Side chains at the interface of a minibinder and Arp2/3 subunit 5

The surface that concerns us lies on the C-terminal helices of actin-related protein 2/3 complex subunit 5, where nonpolar side chains and a tyrosine sit among charged neighbours. An 89-residue minibinder covered it using its first, third and fourth helices.

The target sequence: MSHRKINVDQYDDEDAFVDENQTASGPTADSAQVEADVNSRAAEVRNYLSRGDVAGAVAKALENPPAGRALQTVKDRNTATVMEALAAARSTDIINIVKGLSTQQMDILMKYIYRGMGSPELYNSAILLTWHEKATEVGGLGGIVRALTDRKTV

The starting binder: SERLEKLVKILEKHLDEFIEAVEKNSLELMRKAFRKMRKEVDSPDELEEGAMLTMSVLVKHARKNGYSKKEIIQLMKLFVKAFEDVVNE

Here is the predicted structure of the unmutated complex.
């Protein structure tokens, strides 16, 4: 599968596929920047964790996520960084960490909980449920959730 | 906040269908509920926000109705799979 006599690069295939949809829109340069940013964030998160600053690690992991047209491998790498930070927290500390997050970081957290639940072979779903419940309690959705649940008694 | 109020009203219309999908552990019923919600929102971002609200409501409902931790984890996995299927249609 590697490219011996190609031609190139890259992704294997033949001919000239000049890839107009990937070159002209400039996604190559943006992709490299996004990947570098994700790698830098992973290093910063690990630095926070090495100092025992789990709250700092979580907050950093939830900044500027790769989104939109970013490569799936880069998105998966950032997911692993976020999950590493979430898994480092003691359960008794989760509520206070969540209270320190901005509204934007809370929205990003919920998206990553959702994403991590999609890969249960990689990430512990019980830890993610705990984060989900504490984030819902702190983020103001708890009152709305309670109101809707009270209406739908089964 | 106004967007959240809109999403709450949309969810109220379809909540019984989401609950039925959870009770029956039915991926297809969950997909159907998501398709109905998708018709009521204005963008994919709004659908994702609605999904996140809906998951919070379903988890709380399940706790209230005596679901075990394992059963709640199962409903979350079912929910995520159904949402991904609908988004990728």
């Amino acid at each position: 599968m590697s490219h011996r006599k190609i031609n190139v690069d890259q992704y294997d295939d033949e001919d000239a596929f000049v890839d107009e949809n990937q070159t002209a829109s400039g996604p190559t340069a943006d992709s490299a920047q996004v990947e570098a940013d994700v790698n830098s964030r992973a290093a910063e998160v690990r630095n926070y964790l090495s100092r025992g600053d789990v709250a700092g690690a979580v907050a950093k992991a939830l900044e500027n996520p790769p989104a939109g047209r970013a490569l799936q491998t880069v998105k998966d790498r950032n997911t692993a960084t976020v999950m590493e930070a979430l898994a480092a927290a003691r359960s008794t500390d989760i509520i206070n960490i969540v209270k320190g997050l901005s509204t934007q970081q809370m929205d990003i957290l919920m998206k990553y909980i959702y994403r991590g639940m999609g890969s249960p072979e990689l990430y512990n779903s019980a830890i993610l449920l705990t984060w989900h419940e504490k984030a819902t309690e702190v983020g103001g959705l708890g009152g709305i959730v309670r109101a809707l649940t009270d209406r739908k008694t089964v | 906040s106004e967007r959240l109020e809109k999403l709450v009203k949309i969810l109220e219309k379809h909540l019984d269908e989401f609950i039925e999908a959870v009770e029956k552990n039915s991926l297809e019923l969950m997909r159907k509920a998501f398709r109905k919600m998708r018709k009521e929102v204005d963008s994919p971002d709004e659908l994702e926000e609605g999904a996140m609200l809906t998951m919070s409501v379903l988890v709380k409902h399940a706790r209230k109705n005596g679901y075990s931790k394992k059963e709640i984890i199962q409903l979350m996995k079912l929910f995520v799979k159904a949402f991904e299927d609908v988004v990728n249609e």

A script chose each substitution and applied it to the working design, meaning the best binder so far. All structures and changes in binding came from computation, not from measurement.

1. We begin with E23Y, in binder helix 1, where the glutamate had no lasting contact with the target. Set against the starting design, this mutant was predicted to be a far weaker binder. It could not be placed reliably on the target, so contacts offered no explanation.

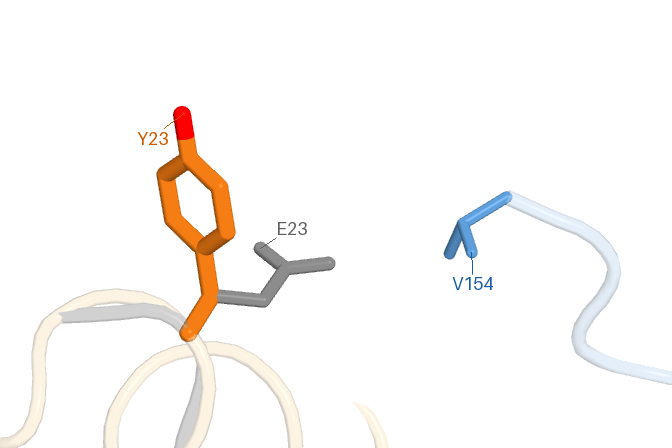
E23Y overlaid on the earlier pose near target V154, with the old side chain gray, the new one orange and the target blue. In every panel, a dashed line is a polar contact in that particular model; only those that persist from model to model count as bonds in the text.

2. K77H, in helix 4, replaced a lysine that rested against target P120. Predicted binding was far better than that of the working design. The histidine kept P120, added target M117 and hydrogen-bonded to target S125, suggesting that its compact ring could satisfy nonpolar and polar neighbours together. K77H was carried forward.

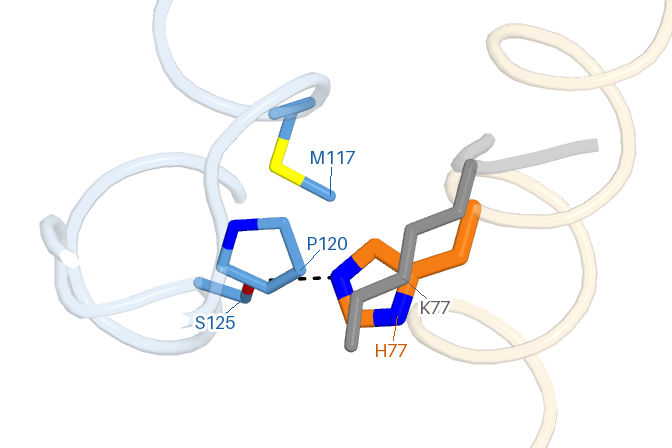
K77H with target M117, P120 and S125.

3. K60R changed a helix 3 lysine lying along target V145 and T149. It left predicted affinity about unchanged and was not kept. The arginine added a hydrogen bond to T149 and a salt bridge to target D150, but also approached target R146, whose like charge may have cancelled the gain.

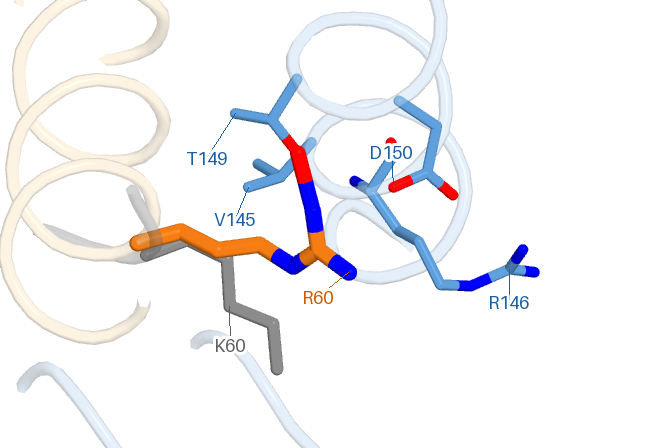
K60R with target V145, R146, T149 and D150.

4. L15Q, in helix 1, replaced a leucine that only grazed target L148. For this binder, the substitution was computed to be neutral, and leucine stayed. Glutamine grazed the same residue, while binder M52 picked up target Y114. So light a touch probably made few demands on the side chain.

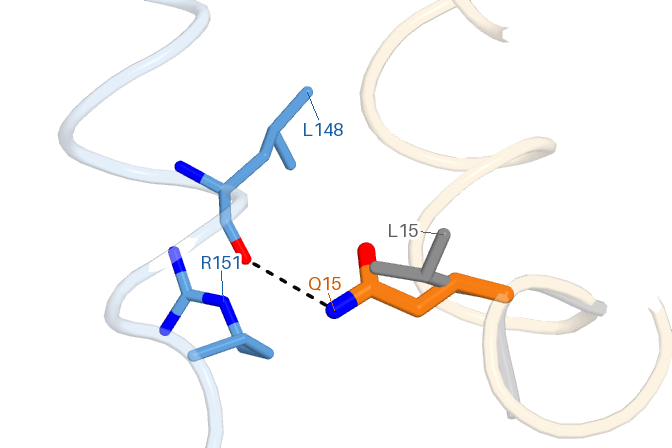
L15Q with target L148 and R151.

5. V57L enlarged a helix 3 valine nestled against target V145 and L148. In the prediction, it greatly weakened binding. Leucine touched target L141 in place of V145, the binder shifted, and its contacts with target M110, T149 and K152 suffered. Apparently one extra carbon was more than this snug site could take.

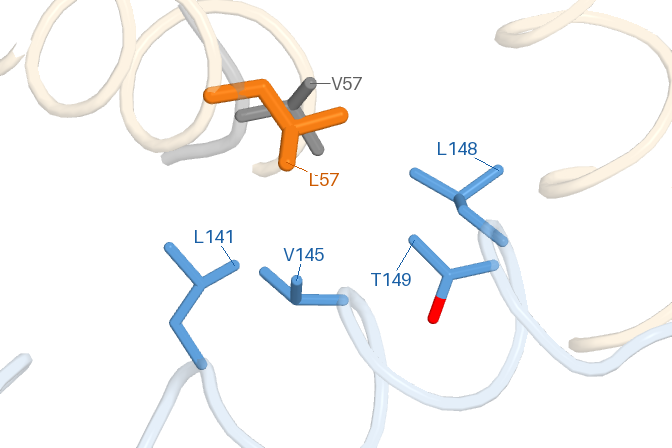
V57L with target L141, V145, L148 and T149.

6. M52R, also in helix 3, replaced a methionine lying against target M110 and K111. The mutant's modelled binding fell far short of the working design's. Arginine held only M110, and binder I19 and K60 lost their contacts with target K152 and T149, respectively. A positive charge was probably unwelcome beside K111.

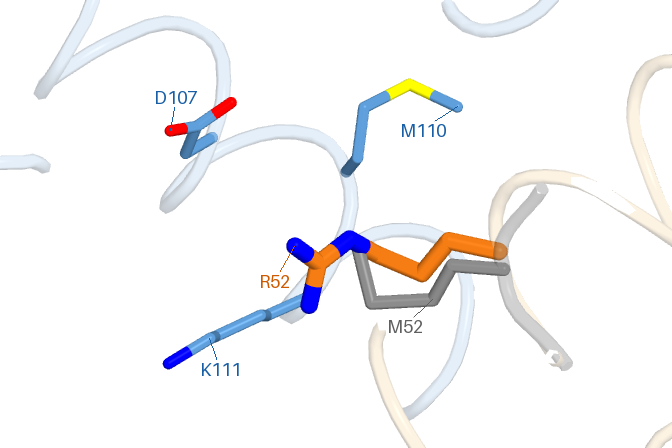
M52R with target D107, M110 and K111.

7. H77Q exchanged the histidine that touched target M117 and P120 and bonded to S125. Compared with the working design, this mutant was a weaker binder in the prediction. Glutamine preserved the hydrogen bond and P120 but lost M117. Although binder M52 gained target Y114, the ring's packing seemed to matter more.

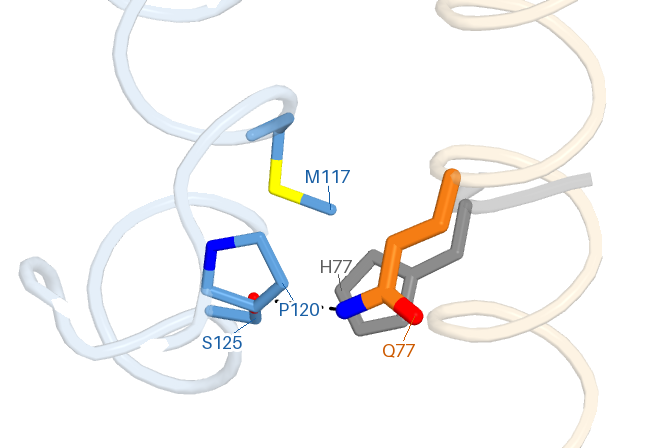
H77Q with target M117, P120 and S125.

8. I19E put an acid in helix 1, where isoleucine leaned on target K152. Computed binding was on par with that of the working design, which stayed as it was. Glutamate kept the contact and added a salt bridge to K152, perhaps gaining no more than it cost to draw both charges away from water.

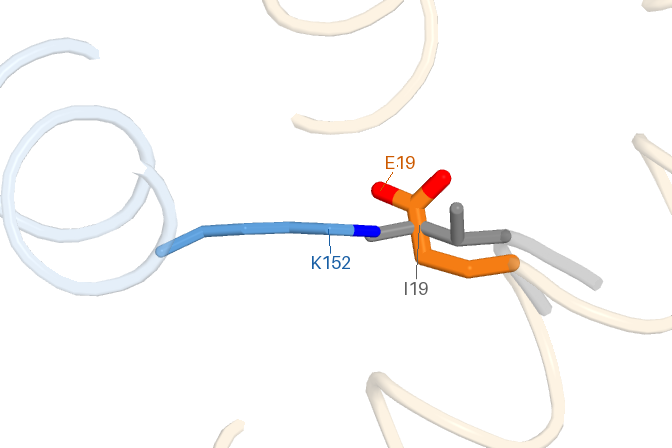
I19E with target K152.

9. H61F swapped rings in helix 3, where histidine met target T149. It raised predicted affinity and joined K77H in the working design. Phenylalanine lay against target K152, and binder M52 gained target Y114. The nonpolar ring may have suited the lysine's hydrocarbon stem.

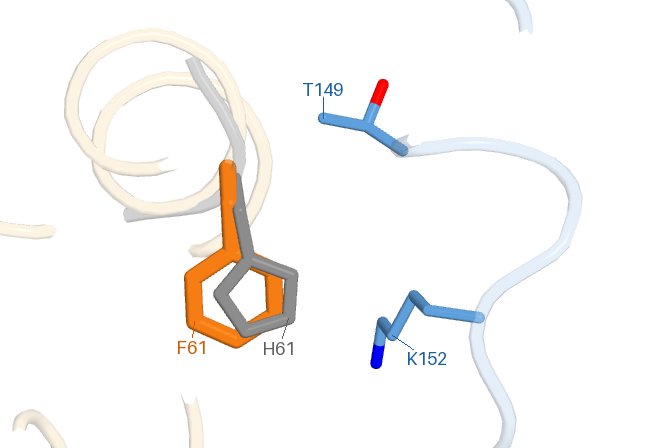
H61F with target T149 and K152.

10. E48Y replaced a helix 3 glutamate that touched V8, near the target's N terminus. For this binder, the substitution was predicted to hinder binding. Tyrosine settled against target K111 and the binder moved, possibly because the bulky ring did not fit the previous arrangement.

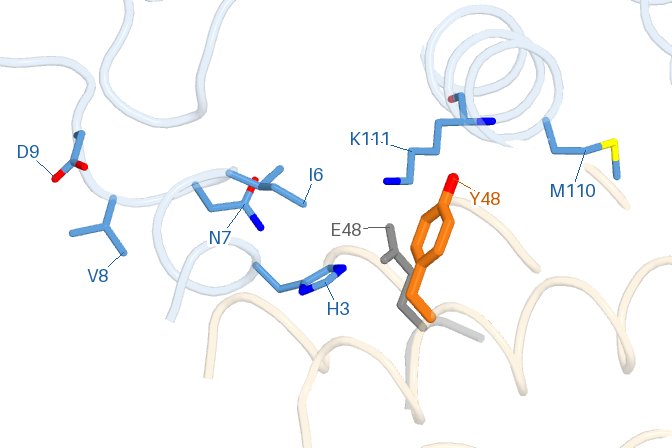
E48Y with target residues including V8, M110 and K111.

11. N65H altered a helix 3 asparagine with no consistent partner on the target. It left modelled binding essentially as it was and was not adopted. Histidine merely brushed target K152, presumably too lightly to matter.

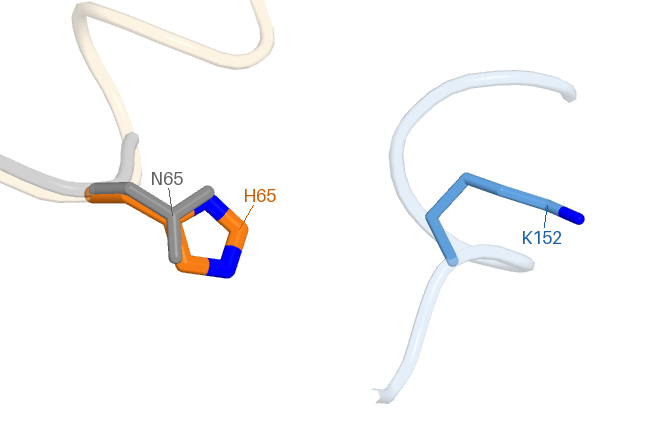
N65H with target K152.

12. H77V brings us back to the histidine beside target M117, P120 and S125. In predicted binding, this mutant underperformed the working design by a wide margin. No dependable pose emerged, so the reason remained uncertain, but valine's short side chain could offer neither the hydrogen bond nor the ring's reach.

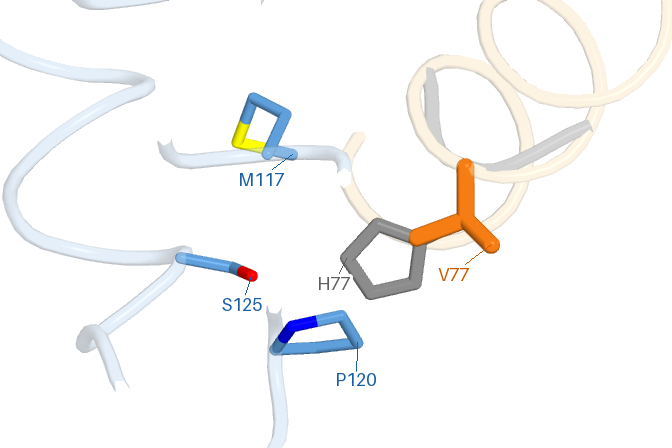
H77V overlaid on the earlier pose, with target M117, P120 and S125.

13. F83H, in helix 4, replaced a phenylalanine touching target I6 and Y114. Set against the working design, the mutant was a stronger predicted binder, and it was carried forward. Histidine gave up I6 but stayed against Y114 and hydrogen-bonded to it, a likely source of the gain. Binder K64 and I73 also picked up target T149 and L129, respectively.

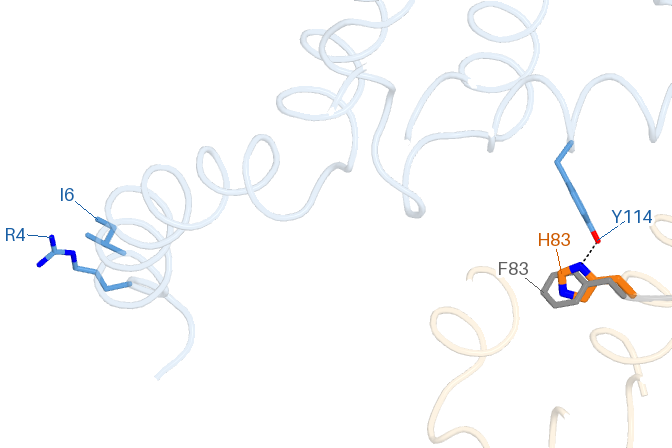
F83H with target R4, I6 and Y114.

14. F79L changed another helix 4 phenylalanine resting on target Y114. Predicted binding was level with that of the working design, so phenylalanine remained. Leucine still reached Y114, suggesting that nonpolar bulk sufficed here, even though binder S56 lost its hydrogen bond to target T136 and binder K64 left target T149.

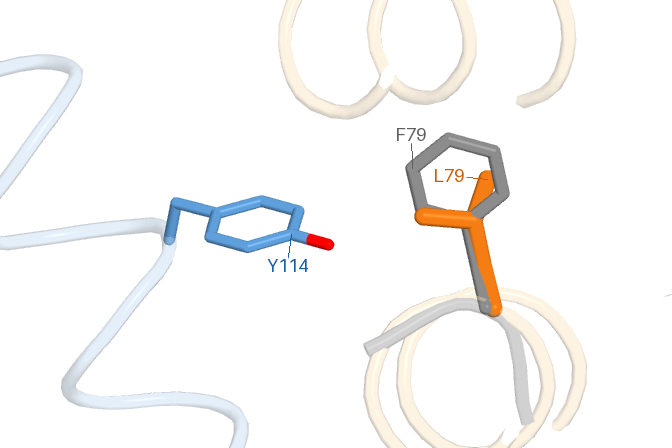
F79L with target Y114.

15. S56M replaced the helix 3 serine that hydrogen-bonded to target T136. It kept computed affinity about the same and was set aside. Methionine spread across target M110, H132, T136, L141 and V145, while binder M52 lost target Y114. The extra packing may only have repaid that loss and the missing hydrogen bond.

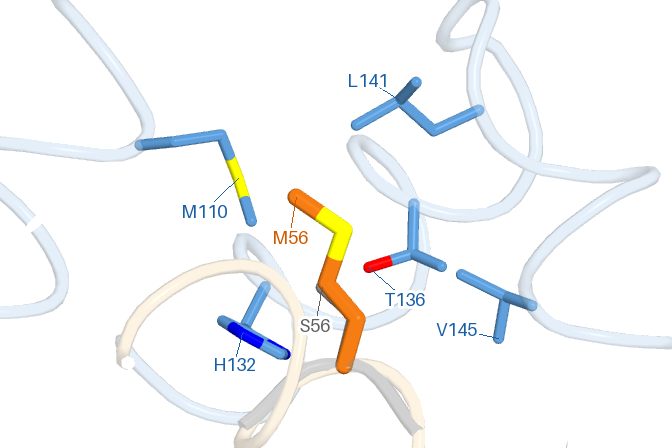
S56M with target M110, H132, T136, L141 and V145.

16. E12D shortened a helix 1 glutamate that touched target L148 and formed a salt bridge with target R151. The substitution was predicted to be neutral for binding and was not retained. Aspartate made both interactions, so either length of acid appeared to serve.

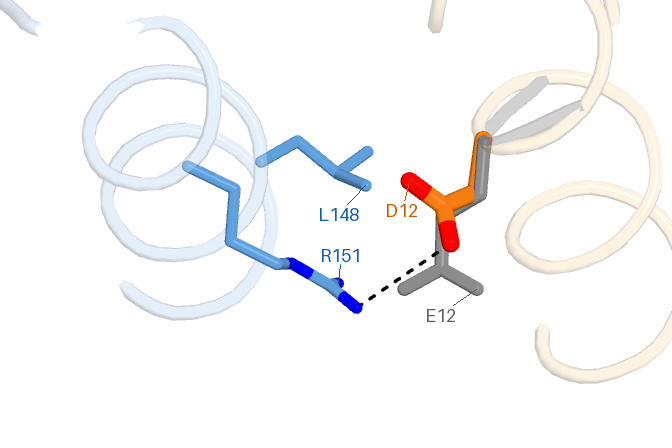
E12D with target L148 and R151, the old binder overlaid on the new pose.

The best design overall was therefore H61F/K77H/F83H. It was predicted to bind far better than the start, and its interface was modelled with confidence.

Its sequence: SERLEKLVKILEKHLDEFIEAVEKNSLELMRKAFRKMRKEVDSPDELEEGAMLTMSVLVKFARKNGYSKKEIIQLMHLFVKAHEDVVNE

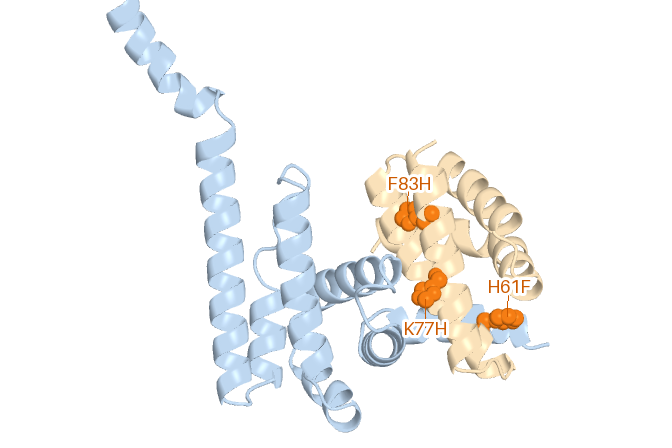
The final complex, with the target pale blue, the binder pale orange and the H61F/K77H/F83H side chains as orange spheres.

So what did this target want from a binder? On helix 4, the predictions favored rings that could both pack and hydrogen-bond: histidine at 77, facing target M117, P120 and S125, and histidine at 83, facing target Y114. Around them, nonpolar binder residues I72, I73, M76, F79 and V80 covered target Y114, M117 and L129, with leucine an acceptable alternative at 79.

On helix 3, they favored methionine at 52, the small valine at 57 and phenylalanine at 61, although F61 showed no steady target contact in the final model and its benefit was not fully explained. Binder E12, D16, R63 and K64 supplied opposite charges for target R151, K152, E133 and D150, respectively. New salt bridges at binder positions 19 and 60, or wider packing at 56, brought no predicted gain. The predictions argued against giving the binder leucine at 57, arginine at 52, tyrosine at 23 or 48, and glutamine or valine at 77.